Recognition of a ribosomal subunit interface protein by a nanobody

A helical surface that mixes exposed hydrophobic groups with charges of both signs poses a double problem: a partner must cover the former without stranding the latter away from water. This was the site offered by a ribosomal subunit interface protein from Betaproteobacteria, possibly represented here by a single domain. All structures and outcomes below came from computational prediction, and binding was never measured.

Target sequence: MKIDIRSQGITVSDDLREHIERCVNFGLDWAEHDVDRIVVSLSDINGPRGGNDKRCHLRIPLSRMRDVVIEEVACDLQAAIAHAVDRAAGSLERSLSRQREFGPTPVFSAEE

Starting nanobody: EVQLVESGGGLVQAGGSLRLSCVASGISFISLWMAWYRQPPGNERDWVATIIGGSTFYADSVKGRFTVSRDNAKNTLYLQMNSLEPEDTATYYCWDVRRRIWGQGTLVTVSS

In silico complex, binder last:
């Protein structure tokens, strides 16, 4: 699966990129067949409170279901990223389980 | 069947130390992405610490006092808690992020 990293007001260092890739690989690789790409958007926000000024917005585009969208805000951006991926894995698992519970995806038959 | 069992909780005086253990059964070894959460009496479950591969992350309230670690040979996740305060009183849970399994919890009570 592809990881599309976007940022505004934050420098994406090699260490930060490696952290994002590790979280996605460890947390979501079980869904590699169902997910083509993950969009990770990072921003430095002017919160009314000091200490919670980094935002991680994670979107998983899905073709047959609603996209999974998770947002985390924290002082520690790496922690926010890890939590966002954890929550996204949970949301994706619930979505895939609902699909199985209501029946299998229709098999596409082409006549030749 | 995979289960997580926490142990090591108990009553300890403020300033004391305690080490919690989380043993995984039904698998050869715990996931690379594990976390500790806690639920104070009458409150929601709060994140405490996360370990992903060899990297560790901590909530601000415990940073410098708590250390998460793992022993893969023993299939065990640890939480070393030092300089305990009454506000650390809670039921502590281990969380397997990839398998989405909670342990049963172990109660920690810190008295003044």
């Amino acid at each position: 699966m592809k990881i599309d990293i976007r940022s505004q007001g934050i420098t994406v260092s090699d260490d930060l990129r490696e952290h994002i890739e590790r979280c996605v690989n460890f947390g979501l690789d079980w869904a590699e067949h169902d997910v083509d790409r993950i969009v990770v958007s990072l921003s430095d926000i002017n919160g009314p409170r000091g200490g919670n000024d980094k935002r991680c917005h994670l979107r998983i585009p899905l073709s047959r279901m609603r996209d999974v969208v998770i947002e985390e805000v924290a002082c520690d951006l790496q922690a926010a990223i890890a939590h966002a991926v954890d929550r996204a894995a949970g949301s994706l698992e619930r979505s895939l389980s609902r699909q199985r519970e209501f029946g299998p995806t229709p098999v596409f038959s082409a006549e030749e | 069947e995979v289960q997580l069992v926490e142990s090591g909780g108990g009553l300890v005086q403020a300033g004391g130390s305690l080490r919690l253990s989380c043993v995984a059964s039904g698998i050869s070894f715990i996931s690379l992405w594990m976390a500790w959460y806690r639920q104070p009496p009458g409150n929601e479950r709060d994140w405490v610490a996360t370990i992903i591969g060899g990297s560790t992350f901590y909530a601000d309230s415990v940073k410098g006092r708590f250390t998460v670690s793992r022993d893969n040979a023993k299939n065990t996740l640890y939480l070393q808690m030092n300089s305990l305060e009454p506000e650390d009183t809670a039921t502590y849970y281990c969380w397997d992020v990839r398998r989405r399994i909670w342990g049963q919890g172990t109660l920690v009570t810190v008295s003044s």

Numbering ran sequentially along each chain, without an antibody scheme. The target presented Arg22 and Phe26 on one helical stretch, Asp29 and Trp30 in the following loop, and Ala79, Asp86 and Glu93 on another helical stretch. Every replacement was made in the nanobody, on the running best at the time.

1. The first design carried L32P in CDR1, where leucine lay against the target's Phe26. It was predicted to strengthen binding greatly and became the running best. Proline kept that contact, while binder Arg98 gained one with the target's Trp30 and binder Ile52 left Arg22. The proline ring may have stiffened the loop in a suitable shape.

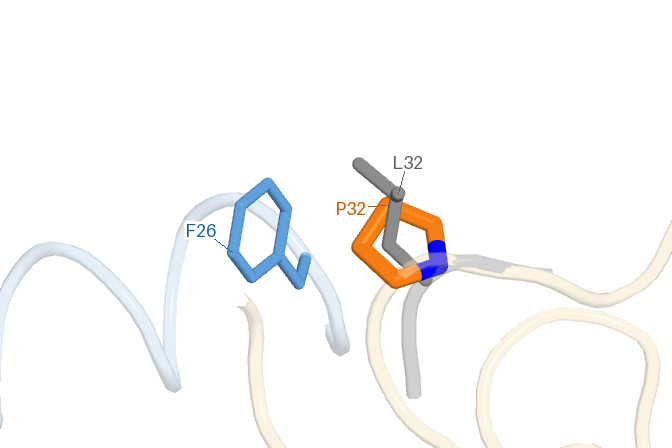
L32P beside Phe26, with the old side chain gray, the new one orange and target residues blue. Each close-up shows one of several predicted models, with close polar atoms joined by dashes; the text follows the consensus of the predictions, so the two can differ.

2. R98K altered a CDR3 arginine that touched the target's Trp30 and formed a salt bridge with Asp29. The design underperformed badly in silico. Lysine preserved the salt bridge but lost Trp30, suggesting that the broad, flat guanidinium group supplied something beyond charge.

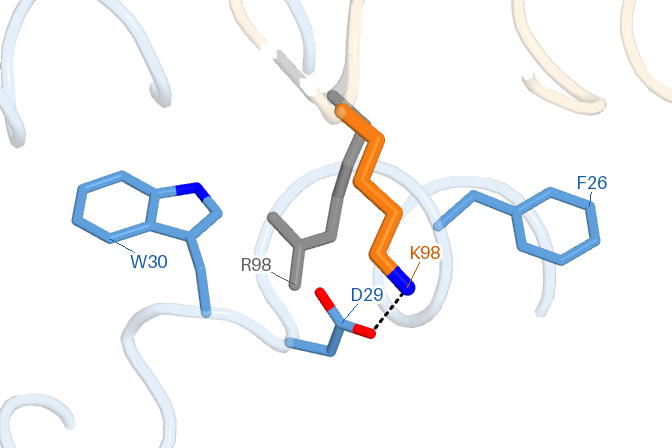
R98K with the target's Phe26, Asp29 and Trp30.

3. G53D and G54D were introduced together in CDR2, where Gly53 grazed the target's Phe26 and Gly54 had no lasting contact. The pair was predicted to weaken binding. Asp53 met Phe26, but neither carboxylate formed a salt bridge. Unpaired charge or lost glycine flexibility could have been responsible.

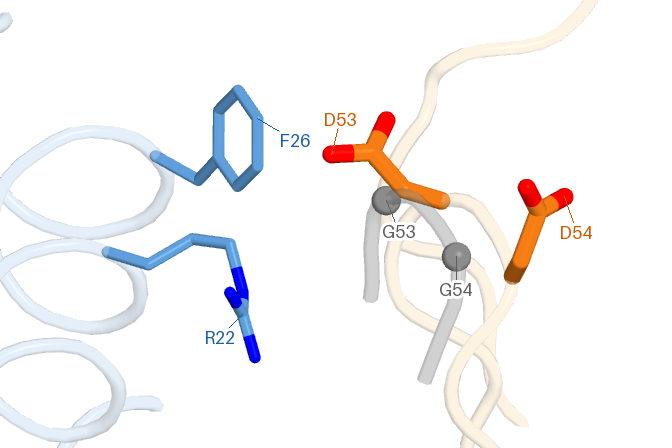
G53D and G54D with the target's Arg22 and Phe26.

4. P32S exchanged the proline resting on the target's Phe26 for serine. Predicted binding weakened sharply. Serine still reached Phe26, but binder Arg98 lost Trp30. Since leucine had also touched Phe26, proline's advantage probably lay in backbone restraint.

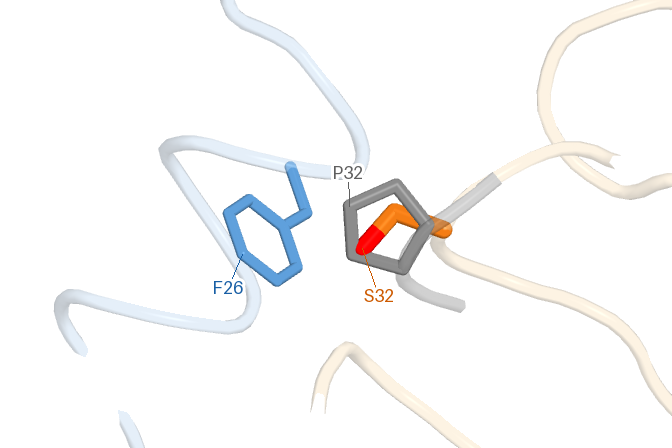
P32S beside the target's Phe26.

5. I52G and S55D changed two CDR2 residues, an isoleucine against the target's Phe26 and a serine just brushing Arg22. This design fell far short of the running best in silico, and no reliable complex emerged. Lost hydrophobic bulk was a plausible cause, though the two effects could not be separated.

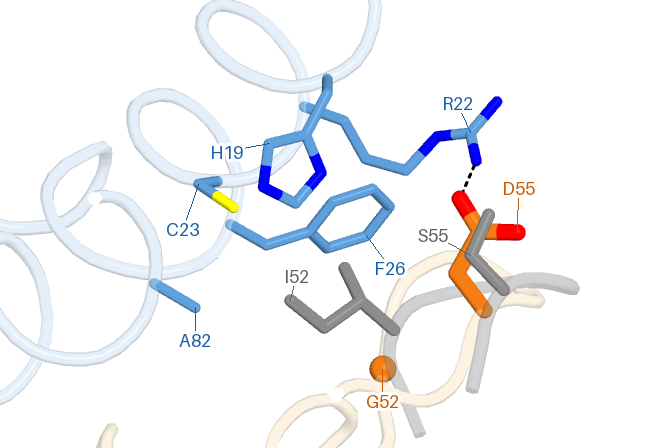
I52G and S55D with the target's His19, Arg22, Cys23, Phe26 and Ala82.

6. In CDR3, W95F replaced a tryptophan that was hydrogen-bonded to the target's Asp86. It was predicted to weaken binding severely, leaving the nanobody's placement uncertain. Phenylalanine lacks the indole NH, so it presumably deprived the carboxylate of a donor.

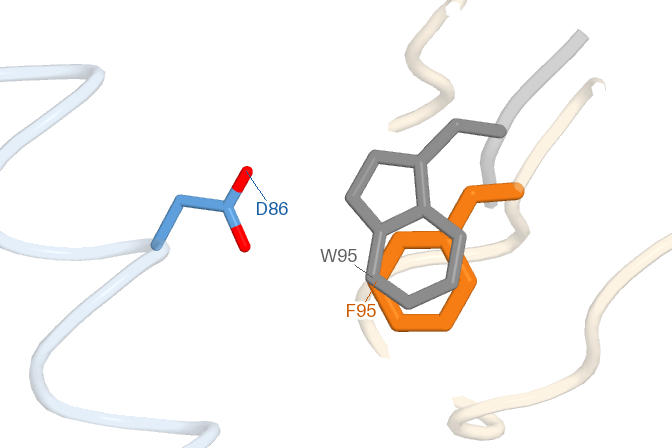
W95F beside the target's Asp86.

7. I52T substituted threonine for the isoleucine touching the target's Phe26. The design underperformed by a wide margin in silico and gave no dependable binding geometry. Threonine retains the β-branch but is smaller and polar, and probably covered the aromatic ring less well.

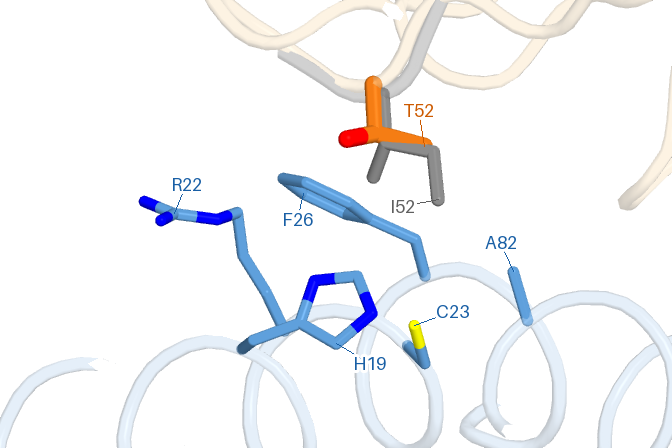
I52T laid onto the earlier design's pose, with the target's Arg22, Cys23 and Phe26.

8. V97S placed a hydroxyl in CDR3 where valine leaned on the target's Asp86. A large weakening of binding was predicted. Serine made a hydrogen bond to Asp86, but binder Arg100 lost its bond to that residue's backbone, and binder Arg98 lost Trp30. Valine's compact shape may have supported both neighbors.

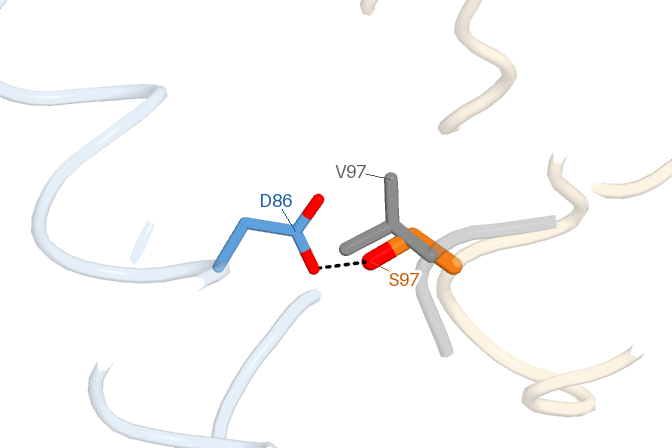
V97S beside the target's Asp86.

9. G53I and V97Y enlarged the glycine skirting the target's Phe26 and the valine against Asp86. Together they were predicted to weaken binding markedly, and the complex could not be modelled with confidence. Crowding was conceivable, but neither replacement could be blamed individually.

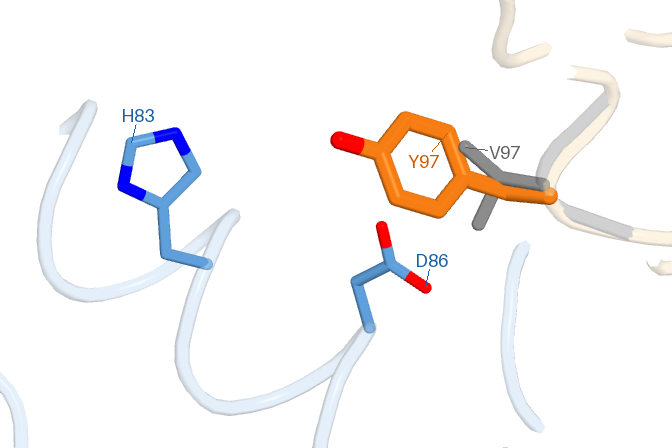
V97Y laid onto the earlier design's pose, with the target's His83 and Asp86.

10. G53E and S55T replaced residues that made only glancing contact with the target's Phe26 and Arg22, respectively. The design outperformed the running best in silico, and both were carried forward. Glu53 lay against Phe26 and formed a salt bridge with Arg22, to which Thr55 made a hydrogen bond. Glutamate's length may have given it a reach that aspartate lacked, although credit belonged to the pair.

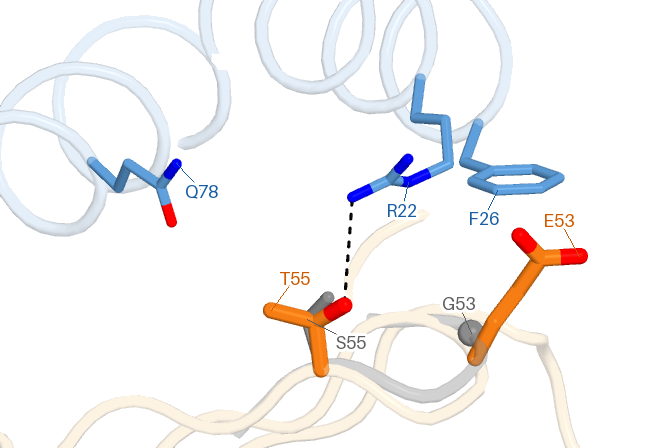
G53E and S55T with the target's Arg22, Phe26 and Gln78.

11. R100T shortened a CDR3 arginine that formed salt bridges with the target's Asp86 and Glu93 and lay across Ala89 and Gly90. Binding was predicted to weaken substantially. Threonine touched Trp30, Ala89 and Glu93, and binder Tyr37 reached Asp86, but these contacts apparently could not make up for the lost ion pairs.

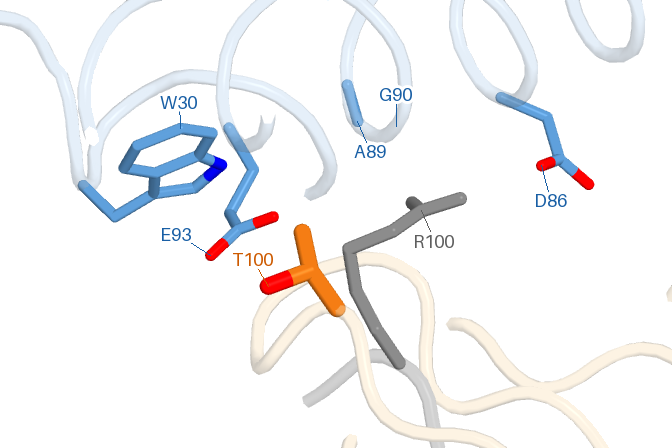
R100T with the target's Trp30, Asp86, Ala89, Gly90 and Glu93.

12. W33V concerned the CDR1 tryptophan that spanned both helical stretches, contacting the target's Cys23, Phe26, Gly27, Ala82, Val85 and Asp86. The design underperformed heavily in silico, with no trustworthy arrangement of the partners. Valine was probably too small to fill the space between the helices.

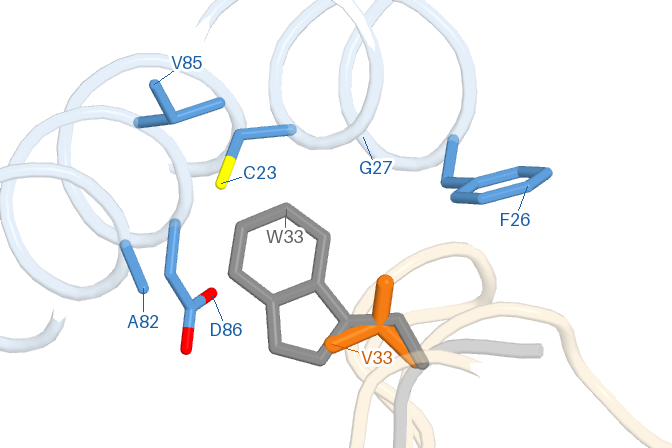
W33V laid onto the earlier design's pose, with the target's Cys23, Phe26, Gly27, Ala82, Val85 and Asp86.

13. E53R reversed the charge of the glutamate that touched the target's Phe26 and paired with Arg22. Much weaker binding was predicted, and the docking became uncertain. Repulsion between the new arginine and Arg22 was a likely explanation.

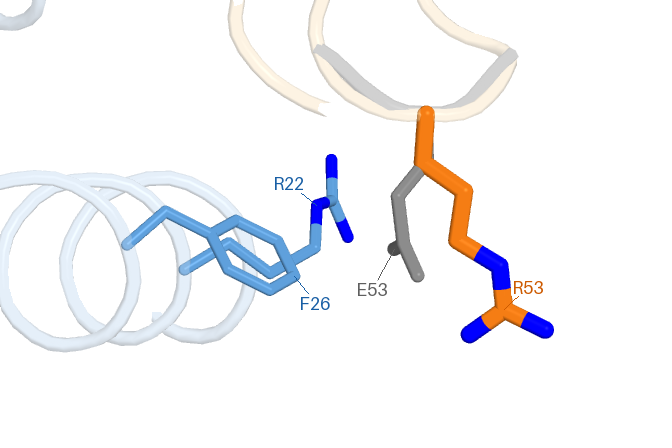
E53R laid onto the earlier design's pose, with the target's Arg22 and Phe26.

14. R98F and R100P replaced the arginine paired with the target's Asp29 and the one paired with Asp86 and Glu93. In silico the design greatly underperformed, yielding no credible complex. Removing both charges presumably left the acidic patch poorly matched, and proline may also have distorted CDR3.

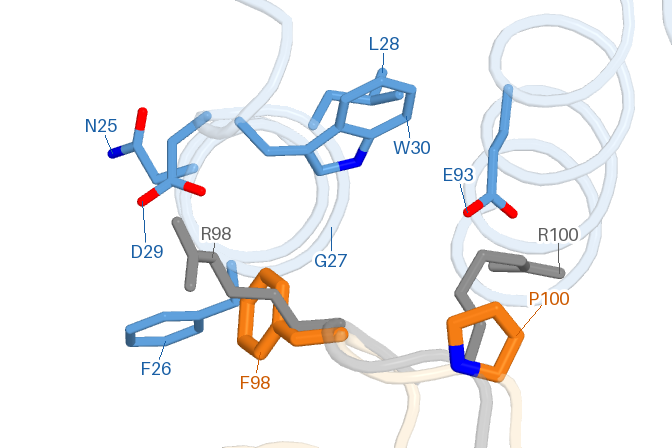
R98F and R100P laid onto the earlier design's pose, with target residues including Asp29, Trp30 and Glu93.

15. I52L and R98S combined a change of branching beside the target's Phe26 with replacement of the arginine paired to Asp29. They were predicted to weaken binding considerably. Leu52 touched Arg22 and Cys23 as well as Phe26, while Ser98 made a hydrogen bond to the Phe26 backbone. The missing salt bridge may have dominated, but leucine was never tested alone.

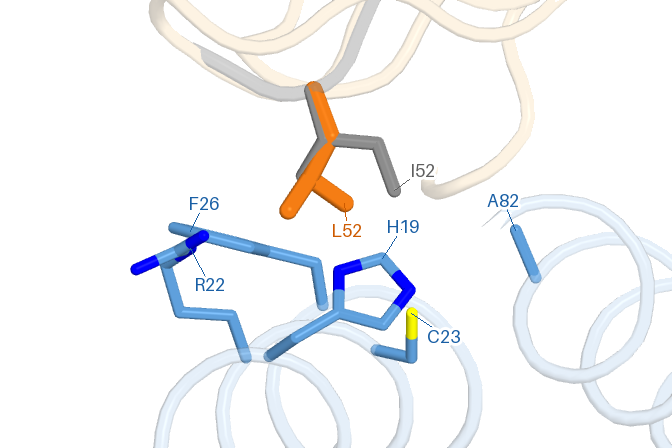
I52L with the target's His19, Arg22, Cys23, Phe26 and Ala82.

16. R98E put an acid in place of the arginine that bridged to the target's Asp29. The design trailed far behind the running best in silico. The nanobody shifted, and Glu98 merely skimmed Phe26, consistent with repulsion from Asp29.

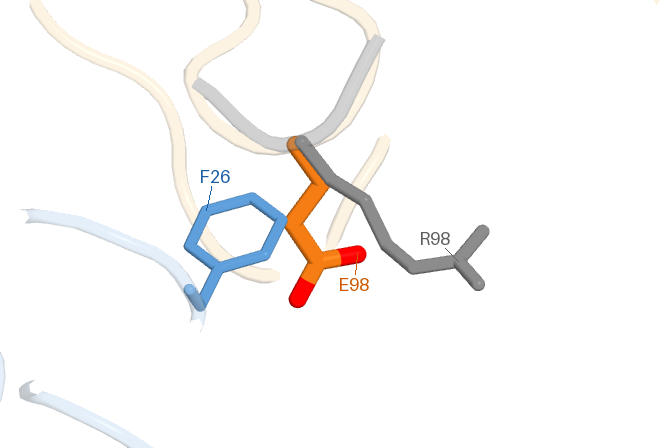
R98E with the target's Phe26, the old binder laid onto the new pose.

17. F57I exchanged a CDR2 phenylalanine, which contacted the target's His19 and Gln78, for isoleucine. It was predicted to strengthen binding and was retained. Ile57 kept Gln78 and met Ala79 instead of His19, perhaps fitting that helix more closely. Binder Glu53 lost its salt bridge to Arg22, so that pairing appeared dispensable here.

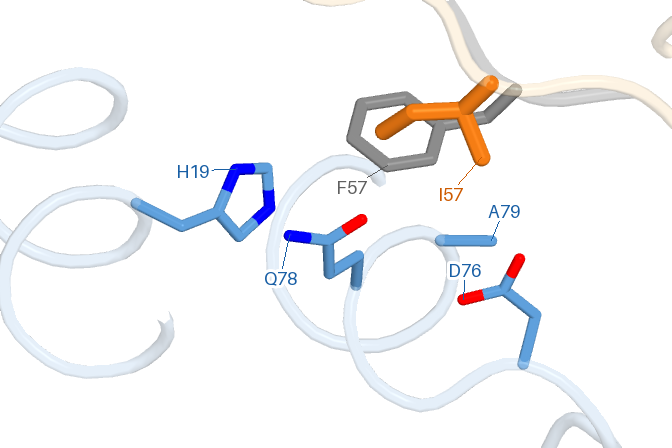
F57I with the target's His19, Asp76, Gln78 and Ala79.

The best design overall carried L32P, G53E, S55T and F57I. It far outperformed the starting nanobody in silico, and its interface was predicted with confidence.

Final nanobody: EVQLVESGGGLVQAGGSLRLSCVASGISFISPWMAWYRQPPGNERDWVATIIEGTTIYADSVKGRFTVSRDNAKNTLYLQMNSLEPEDTATYYCWDVRRRIWGQGTLVTVSS

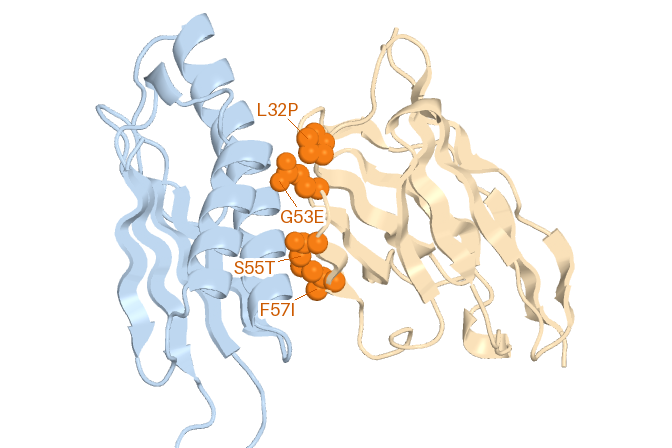
The final complex, with the target pale blue, the binder pale orange and the side chains differing from the start as orange spheres.

For this target, the predictions favored a hydrophobic center with polar partners on either side. The binder's large Trp33 spanned the helices, while rigid Pro32 and nonpolar Ile52 covered the target's Phe26. Aliphatic Ile57 suited the target's Gln78 and Ala79, and framework Trp47, never varied, lay against Ala79 and His83.

The target's Asp86 was best served by the binder's Trp95 as a hydrogen-bond donor, Val97 as a compact neighbor and Arg100 as a counter-charge. Its Asp29 and Trp30 favored arginine at binder position 98, where even lysine fell short. Near its Arg22, the binder's Glu53 and Thr55 were favored as a pair.

The predictions argued against shrinking Trp33, putting small polar side chains at binder positions 32, 52 or 97, and removing the donor at 95 or either arginine at 98 and 100. They also disfavored adjacent aspartates at 53 and 54, and like charges facing the target's Arg22 or Asp29.